# Residue replacements in a minibinder against very short patch repair endonuclease

Target, very short patch repair endonuclease from Pseudomonadota: MADIVNSAKRSKMMSGIRRENTGPEWQVRRYLHAQGFRYSLHRRDLPGRPDITLSGYRSVVFVHGCFWHAHRACKYAKLPGTRADFWREKLEGNRARDERHVQQLLEGGWRVAVVWECALKGAAASTLAELSGFLRSGHVYAEFAMNHLPKIE

Starting minibinder, 64 residues: QEDPLDILLDMKKFFIRNGFSNKEFVEFLKDQQPDYYRLYRMLTRKELRKLLRVARREVRREAQ

Computed backbone of the complex, before any changes:
């Protein structure tokens, strides 16, 4: 990896981003760690390399950016105005793959939570509390989004 | 936590691989990734040229 900026400028750039938001995945990880959960990150041996794996709860958590994972009916997942056919194909392909991975995990006996970026932008505290509740429950699937009631099964 | 510059570089590589112009990349950042647009704007002309050069080199290397 080439150095594009010096370390002082890199630090300033990092500080600017961190001041305004923490990345969605980091936000979830910090919360779960503070709540006493133990987890591993990006397990390569699991379908979809879940962002967070909590083996003690037989659970995985996906933290999805709404654009890249093609979140349905979401203001953060609008197709770009140019090259719409390319973007539709790429993003719908990403969503289909994500859905396959969730099914594979469920069939493998894993409990799955999907946390959409928009849920964290709109209602982070309640979203994270509900995620913690899901992890401690007996439910096998939960999905958290800004403009929808949580889908818990 | 991933370095935001590495993420910006990875996005640029994606745009190069798929034949997008730099103008299209910048418009995408502005519309869909405003935090990374802000990061992009913090780079000098020299740094942007280096980002582009590194991205092009890595895409060529990975294609082989």
């Amino acid at each position: 990896m080439a150095d594009i900026v010096n370390s002082a400028k890199r630090s300033k750039m990092m500080s600017g981003i961190r001041r305004e938001n923490t990345g969605p995945e980091w936000q979830v990880r910090r919360y779960l760690h503070a709540q006493g959960f133990r987890y591993s990150l990006h397990r390569r041996d699991l379908p979809g390399r879940p962002d967070i794996t909590l083996s003690g709860y037989r659970s995985v958590v996906f933290v999805h950016g709404c654009f890249w994972h093609a979140h349905r009916a979401c203001k953060y997942a609008k197709l770009p105005g140019t090259r719409a056919d390319f973007w539709r194909e790429k993003l719908e392909g990403n969503r289909a793959r994500d859905e396959r991975h969730v099914q594979q995990l469920l069939e493998g006996g894993w409990r799955v939570a999907v946390v959409w970026e928009c849920a964290l932008k709109g209602a982070a505290a309640s979203t994270l509390a509900e995620l913690s509740g899901f992890l401690r429950s007996g439910h096998v699937y939960a999905e958290f989004a800004m403009n929808h009631l949580p889908k818990i099964e | 936590q991933e370095d935001p510059l590495d993420i910006l570089l990875d996005m640029k590589k994606f745009f190069i691989r798929n034949g997008f112009s730099n103008k299209e990349f910048v418009e995408f950042l502005k519309d869909q990734q405003p935090d990374y647009y802000r990061l992009y704007r913090m780079l000098t002309r020299k740094e942007l040229r280096k980002l582009l050069r590194v991205a092009r080199r890595e895409v060529r290397r990975e294609a082989q």

The four-helix binder spans two target regions. One runs from the N-terminus through a helix bearing Lys9, Arg10, Met13 and Met14. The other is an aromatic patch of Phe67, Trp68, Phe86 and Trp87, bordered by Arg83.

All structures and outcomes are predictions from modeled interfaces, not measurements. Each design is built on and compared with the baseline, the best design so far. Replacements always refer to the binder.

## Design 1: p.Gln1Met/p.Asn18Met/p.Arg38His

In the starting binder, Gln1 touches target Trp26, Asn18 in helix 1 meets target Phe86, and Arg38 in helix 3 forms a salt bridge with target Glu20. Replacing all three is computed to be strongly unfavorable. No reliable binding arrangement emerges, so contacts cannot identify the cause.

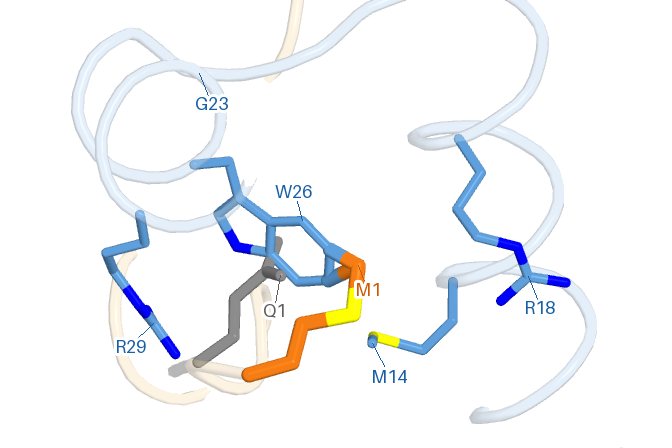
Close-up of p.Gln1Met, with the old side chain gray, the new one orange, and target residues including Trp26 and Arg29 blue. Each close-up shows one of several predicted models, with close polar atoms joined by dashes; the discussion ignores those that don't recur across predictions.

## Design 2: p.Phe15Ile/p.Leu51Pro

Phe15 in helix 1 rests against target Trp87, and Leu51 in helix 4 against target Ile4. The pair of replacements is computed to be highly unfavorable, and the binder's placement becomes uncertain. Proline may disrupt helix 4, while isoleucine gives up an aromatic contact; either could be responsible.

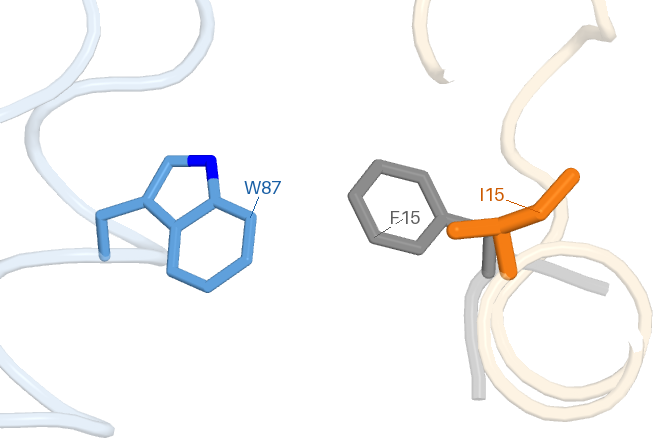
The p.Phe15Ile replacement, overlaid on the baseline pose, beside target Trp87.

## Design 3: p.Leu5Met/p.Phe28His/p.Glu47Gln

Leu5 in helix 1 contacts target Val5 and Met13, and Phe28 in helix 2 lies among target Phe67, Trp68 and Trp87. Glu47 in helix 4 touches target Val5 and pairs with Lys9. This design is computed to be much less favorable than the baseline and yields no dependable complex. A polar ring in the aromatic patch and the loss of a negative charge are both plausible costs.

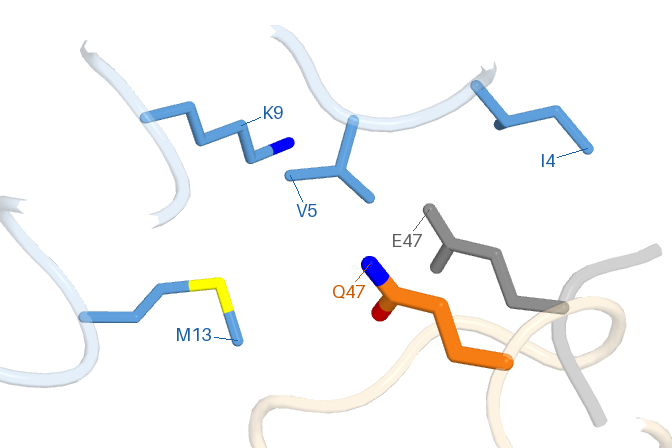
The p.Glu47Gln replacement with target Ile4, Val5, Lys9 and Met13.

## Design 4: p.Gln32Asp/p.Leu39Val

Gln32 in helix 2 lies against target Phe67, while Leu39 in helix 3 covers target Met13 and Ile17. The computed effect is very unfavorable. The binding geometry is unresolved, but aspartate probably suits an aromatic neighbor poorly, and valine may not reach as far as leucine.

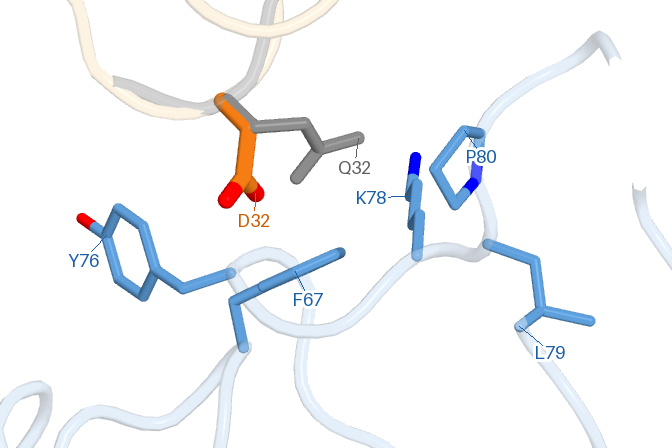
The p.Gln32Asp replacement, set on the baseline pose, near target Phe67, Lys78 and Pro80.

## Design 5: p.Pro4Ser/p.Gln32Val

Pro4 begins helix 1 against target Met14 and Ile17, and Gln32 touches target Phe67. These replacements are computed to be favorable, and both enter the baseline.

Ser4 hydrogen-bonds to the backbone of target Glu20. Val32 keeps target Phe67 and, like binder Phe28, gains target Pro80. Binder Asp6 forms a salt bridge with target Arg10, while binder Arg38 loses its bridge to Glu20. Better nonpolar packing at position 32 is a likely contributor, although neither replacement is tested alone.

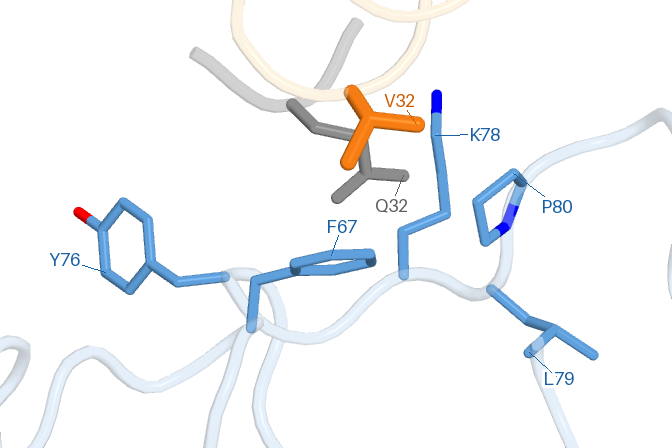
The p.Gln32Val replacement with target Phe67, Lys78 and Pro80.

## Design 6: p.Asp3Glu/p.Phe14Asn/p.Val54Tyr

Loop residue Asp3 pairs with target Arg10 and touches Met14. Phe14 in helix 1 contacts target Trp68, Phe86, Trp87 and Lys90, and Val54 in helix 4 meets target Ala2 and Ile4. The combination is computed to be sharply unfavorable, with no trustworthy pose. Removing a well-surrounded ring is the most evident risk, though tyrosine could also crowd the target's N-terminus.

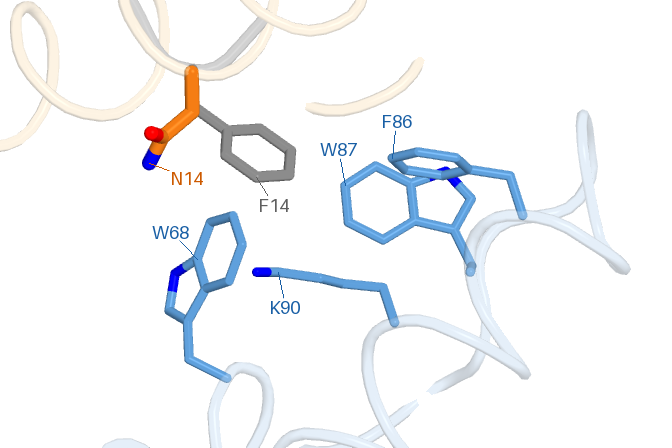
The p.Phe14Asn replacement, overlaid on the baseline pose, among target Trp68, Phe86, Trp87 and Lys90.

## Design 7: p.Asn18Ile/p.Phe20Tyr/p.Met42Phe

Asn18 touches target Phe86, and loop residue Phe20 lies against target Arg83, Phe86 and Trp87. Met42 in helix 3 contacts target Met13 and hydrogen-bonds through its backbone to Lys9. By a wide margin, the result is computed to be unfavorable. The binder cannot be placed reliably, perhaps because the bulkier side chains do not fit.

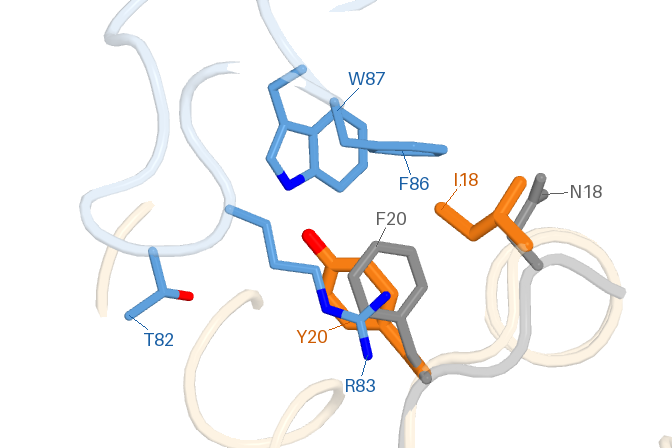
The p.Asn18Ile/p.Phe20Tyr replacements, set on the baseline pose, near target Arg83, Phe86 and Trp87.

## Design 8: p.Glu2Thr/p.Asp31Glu/p.Gln33Phe

Glu2 has no lasting target contact, Asp31 in helix 2 makes a backbone hydrogen bond to target Lys78, and loop residue Gln33 only grazes target Phe67. The design is computed to be favorable and becomes the baseline.

Phe33 lies against target Phe67 and Trp68. Glu31 hydrogen-bonds to the backbone of target Gly81 and takes over the Pro80 contact from binder Val32. Thr2 remains unengaged, so the gain probably comes from the added ring, the longer acidic side chain, or both.

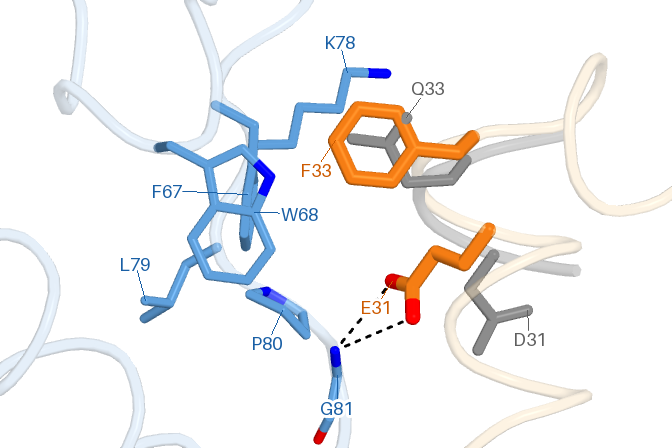
The p.Asp31Glu/p.Gln33Phe replacements with target Phe67, Trp68, Pro80 and Gly81.

## Design 9: p.Ser4Pro/p.Lys46Glu

Ser4 now touches target Met14, whereas Lys46 in helix 4 has no consistent partner. The change is computed to be roughly neutral, and the baseline stands. Pro4 regains target Ile17, but binder Asp6 loses its salt bridge to target Arg10. These and other small exchanges may cancel out.

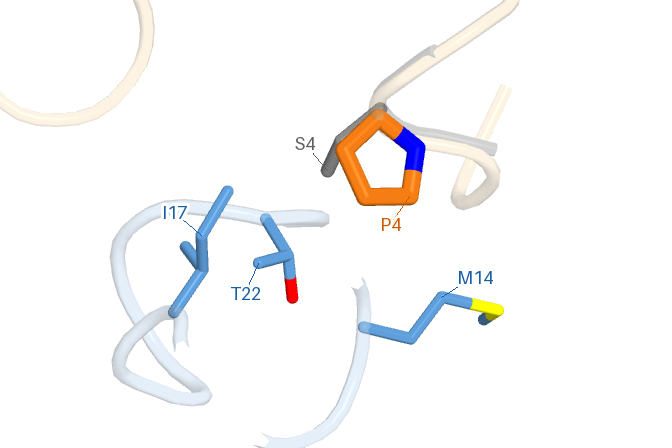
The p.Ser4Pro replacement with target Met14, Ile17 and Thr22.

## Design 10: p.Ser4Pro/p.Lys50Arg

Ser4 contacts target Met14, and Lys50 in helix 4 touches target Ile4 and hydrogen-bonds to the backbone of target Asp3. The computed outcome is essentially unchanged, so neither replacement is kept. Arg50 reproduces the lysine contacts, and the trade around Pro4 largely recurs. Proline's repeated neutrality suggests that Val32 supplies the gain in design 5.

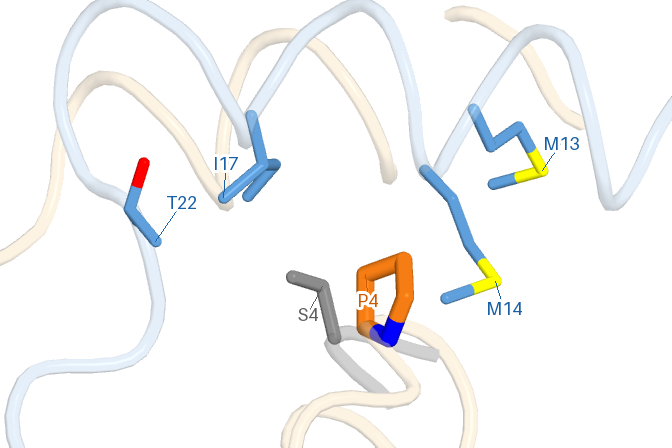
The p.Ser4Pro replacement beside target Met13, Met14 and Ile17.

## Design 11: p.Val32Asn/p.Arg38Lys/p.Lys50Arg

Val32 rests on target Phe67, Arg38 brushes target Gly16 and Ile17, and Lys50 engages target Asp3 and Ile4. Together the replacements are computed to be strongly unfavorable.

Asn32 only skims target Phe67 and Lys78, and binder Glu31 loses target Pro80 and Gly81. Lys38 has no stable partner, while Arg50 preserves the existing contacts. Lost hydrophobic packing at position 32 is the likeliest explanation.

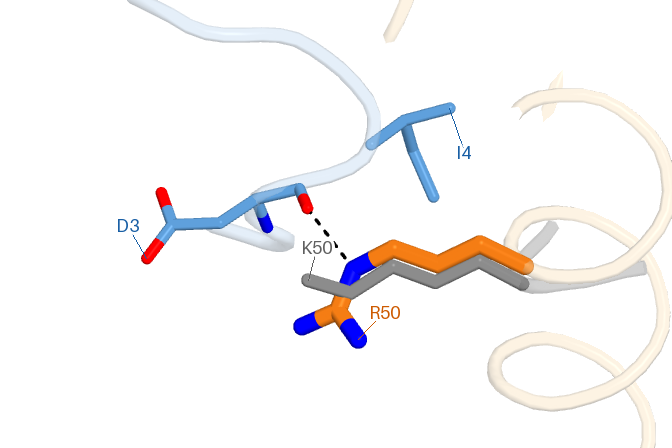
The p.Lys50Arg replacement with target Asp3 and Ile4.

## Design 12: p.Phe14His/p.Asn18Asp/p.Asp35Ile

Phe14 sits in the aromatic patch, Asn18 touches target Phe86, and Asp35 in helix 3 lies near the similarly charged target Glu20. This set is computed to be far less favorable than the baseline and gives no credible pose. Any relief of repulsion at position 35 may be outweighed by greater polarity against the target's rings.

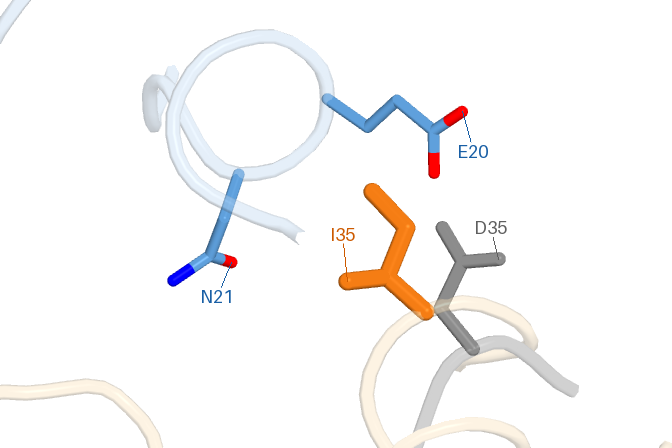
The p.Asp35Ile replacement with target Glu20 and Asn21.

## Design 13: p.Phe14Tyr/p.Phe33Trp/p.Glu47Ala

Phe14 contacts target Trp68, Phe86, Trp87 and Lys90, and Phe33 meets target Phe67 and Trp68. Glu47 touches target Val5 and pairs with Lys9. A large unfavorable change is computed.

The binder adopts a different pose. Tyr14 and Trp33 keep their aromatic partners, but Tyr14 loses target Lys90 and Ala47 disengages. The missing salt bridge, the larger rings, or both may drive the rearrangement.

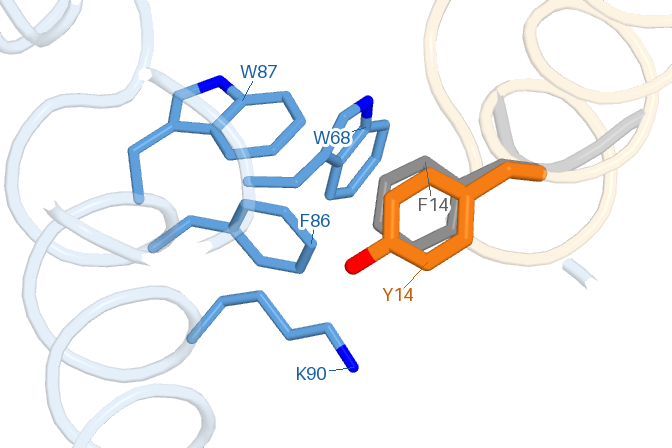
The p.Phe14Tyr replacement, with the old binder overlaid on the new pose, among target Trp68, Phe86, Trp87 and Lys90.

## Design 14: p.Phe20Glu/p.Glu31Trp/p.Phe33Met

Phe20 lies against target Arg83, Phe86 and Trp87, Glu31 engages target Pro80 and Gly81, and Phe33 covers target Phe67 and Trp68. The design is computed to be highly unfavorable, and its binding mode is undetermined. Possible causes include a charge beside the target's rings and the loss of the hydrogen bond from binder Glu31.

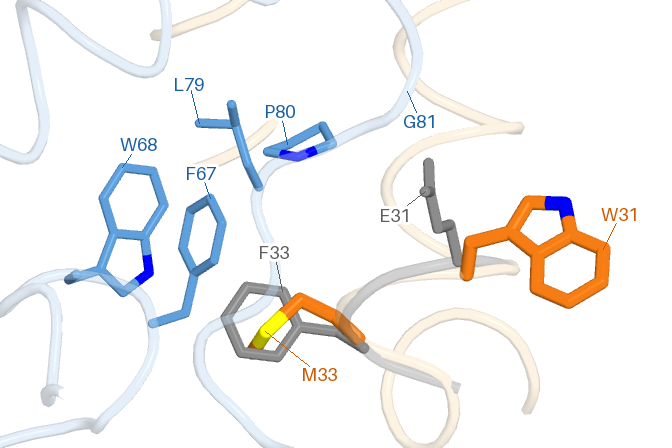
The p.Glu31Trp/p.Phe33Met replacements, set on the baseline pose, near target Phe67, Trp68, Pro80 and Gly81.

## Design 15: p.Phe20Ser/p.Phe28Glu/p.Phe33Trp

All three phenylalanines face the aromatic patch, with Phe28 touching target Phe67, Pro80 and Trp87. Their replacement is computed to be very unfavorable. No well-defined complex results, but burying glutamate at position 28 is probably costly, and serine offers little nonpolar surface.

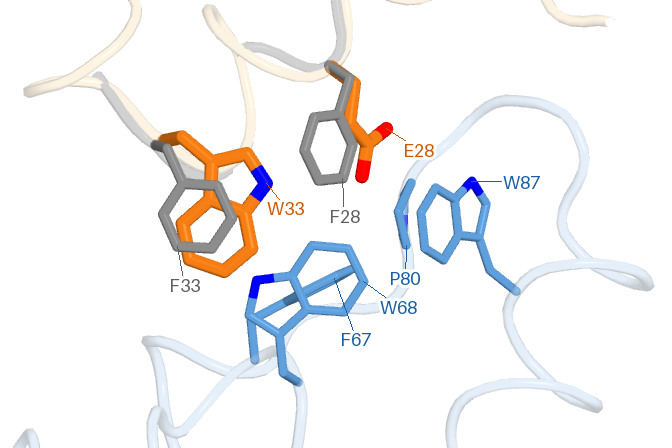
The p.Phe28Glu/p.Phe33Trp replacements, overlaid on the baseline pose, with target Phe67, Trp68, Pro80 and Trp87.

## Design 16: p.Phe20Leu/p.Val32Ile/p.Arg38Lys

Phe20 contacts target Arg83, Phe86 and Trp87, Val32 meets target Phe67, and Arg38 lightly touches target Gly16 and Ile17. The combination is computed to be favorable, and all three replacements carry forward.

Ile32 reaches target Lys78 and Pro80 as well as Phe67. Leu20 gives up target Trp87 but keeps its other partners, and Lys38 makes no persistent contact. Binder Asn18 gains a hydrogen bond to target Lys90 and binder Phe28 regains target Trp68, although binder Gly19 loses its backbone bond to Arg83. Isoleucine plausibly fills its site better, and leucine may let neighbors settle closer.

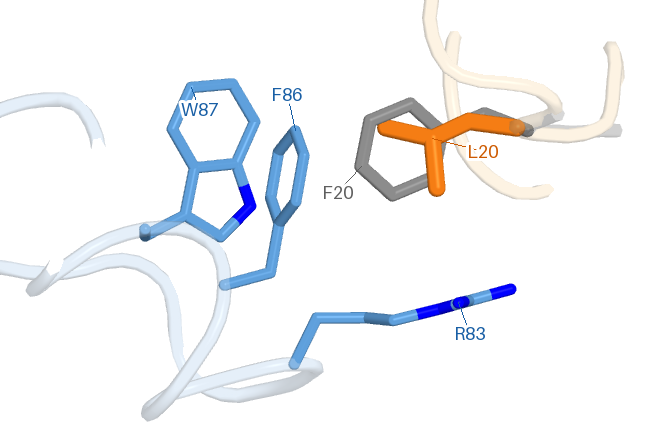
The p.Phe20Leu replacement with target Arg83, Phe86 and Trp87.

## Design 17: p.Leu5Gly/p.Phe14His/p.Phe28Leu

Leu5 touches target Arg10, Phe14 contacts target Trp68, Phe86 and Trp87, and Phe28 meets target Phe67, Trp68, Pro80 and Trp87. The outcome is computed to be strongly unfavorable.

The pose shifts: Gly5 loses contact, His14 retains only target Trp68, and Leu28 no longer reaches that residue. Binder Asp3 and Asp6 both lose their salt bridges to target Arg10. Glycine may loosen helix 1, while the smaller side chains probably cover the aromatic patch less well.

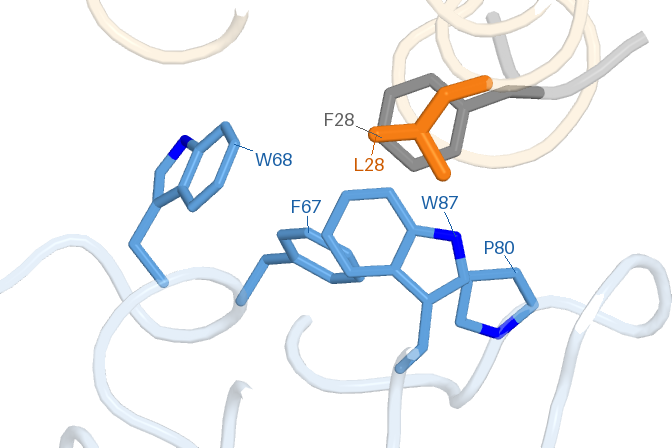
The p.Phe28Leu replacement with target Phe67, Trp68, Pro80 and Trp87.

## Retained replacements and what the target wants

Design 16 is the best overall and is computed to be far more favorable than the start, with a confidently predicted interface. It carries p.Glu2Thr/p.Pro4Ser/p.Phe20Leu/p.Asp31Glu/p.Gln32Ile/p.Gln33Phe/p.Arg38Lys.

Final sequence: QTDSLDILLDMKKFFIRNGLSNKEFVEFLKEIFPDYYKLYRMLTRKELRKLLRVARREVRREAQ

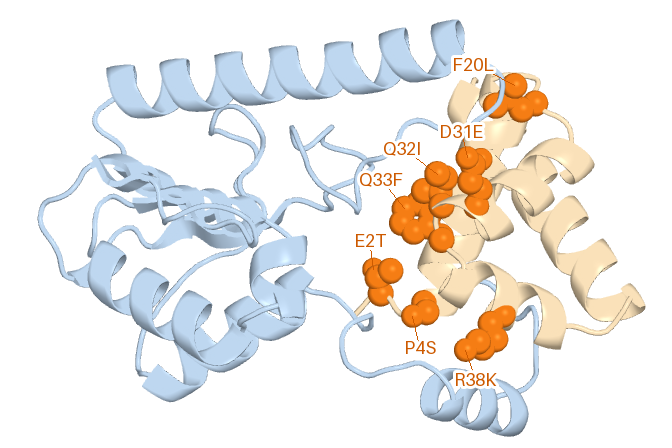
The final complex, with the target pale blue, the binder pale orange, and side chains that differ from the start as orange spheres.

The predictions favor close hydrophobic coverage of target Phe67, Trp68, Pro80, Phe86 and Trp87. The binder supplies it with phenylalanines at 14, 15, 28 and 33, leucine at 20, and a branched nonpolar residue at 32. Polar side chains line the rim, where binder Asn18, Glu24 and Glu31 meet target Lys90, Arg83 and the Gly81 backbone, respectively.

Along the target's N-terminal region, the favored models place binder Asp3 and Asp6 against Arg10, and binder Glu47 against Lys9. Nonpolar binder residues 39, 42 and 43 cover target Met13, while 51 and 54 cover target Ile4. Binder position 4 accepts serine or proline, and position 50 lysine or arginine.

The predictions disfavor designs with polar or charged replacements at 14, 20, 28 or 32, no acid at 47, or proline within helix 4. Because every design changes several residues, these position-level preferences remain inferences.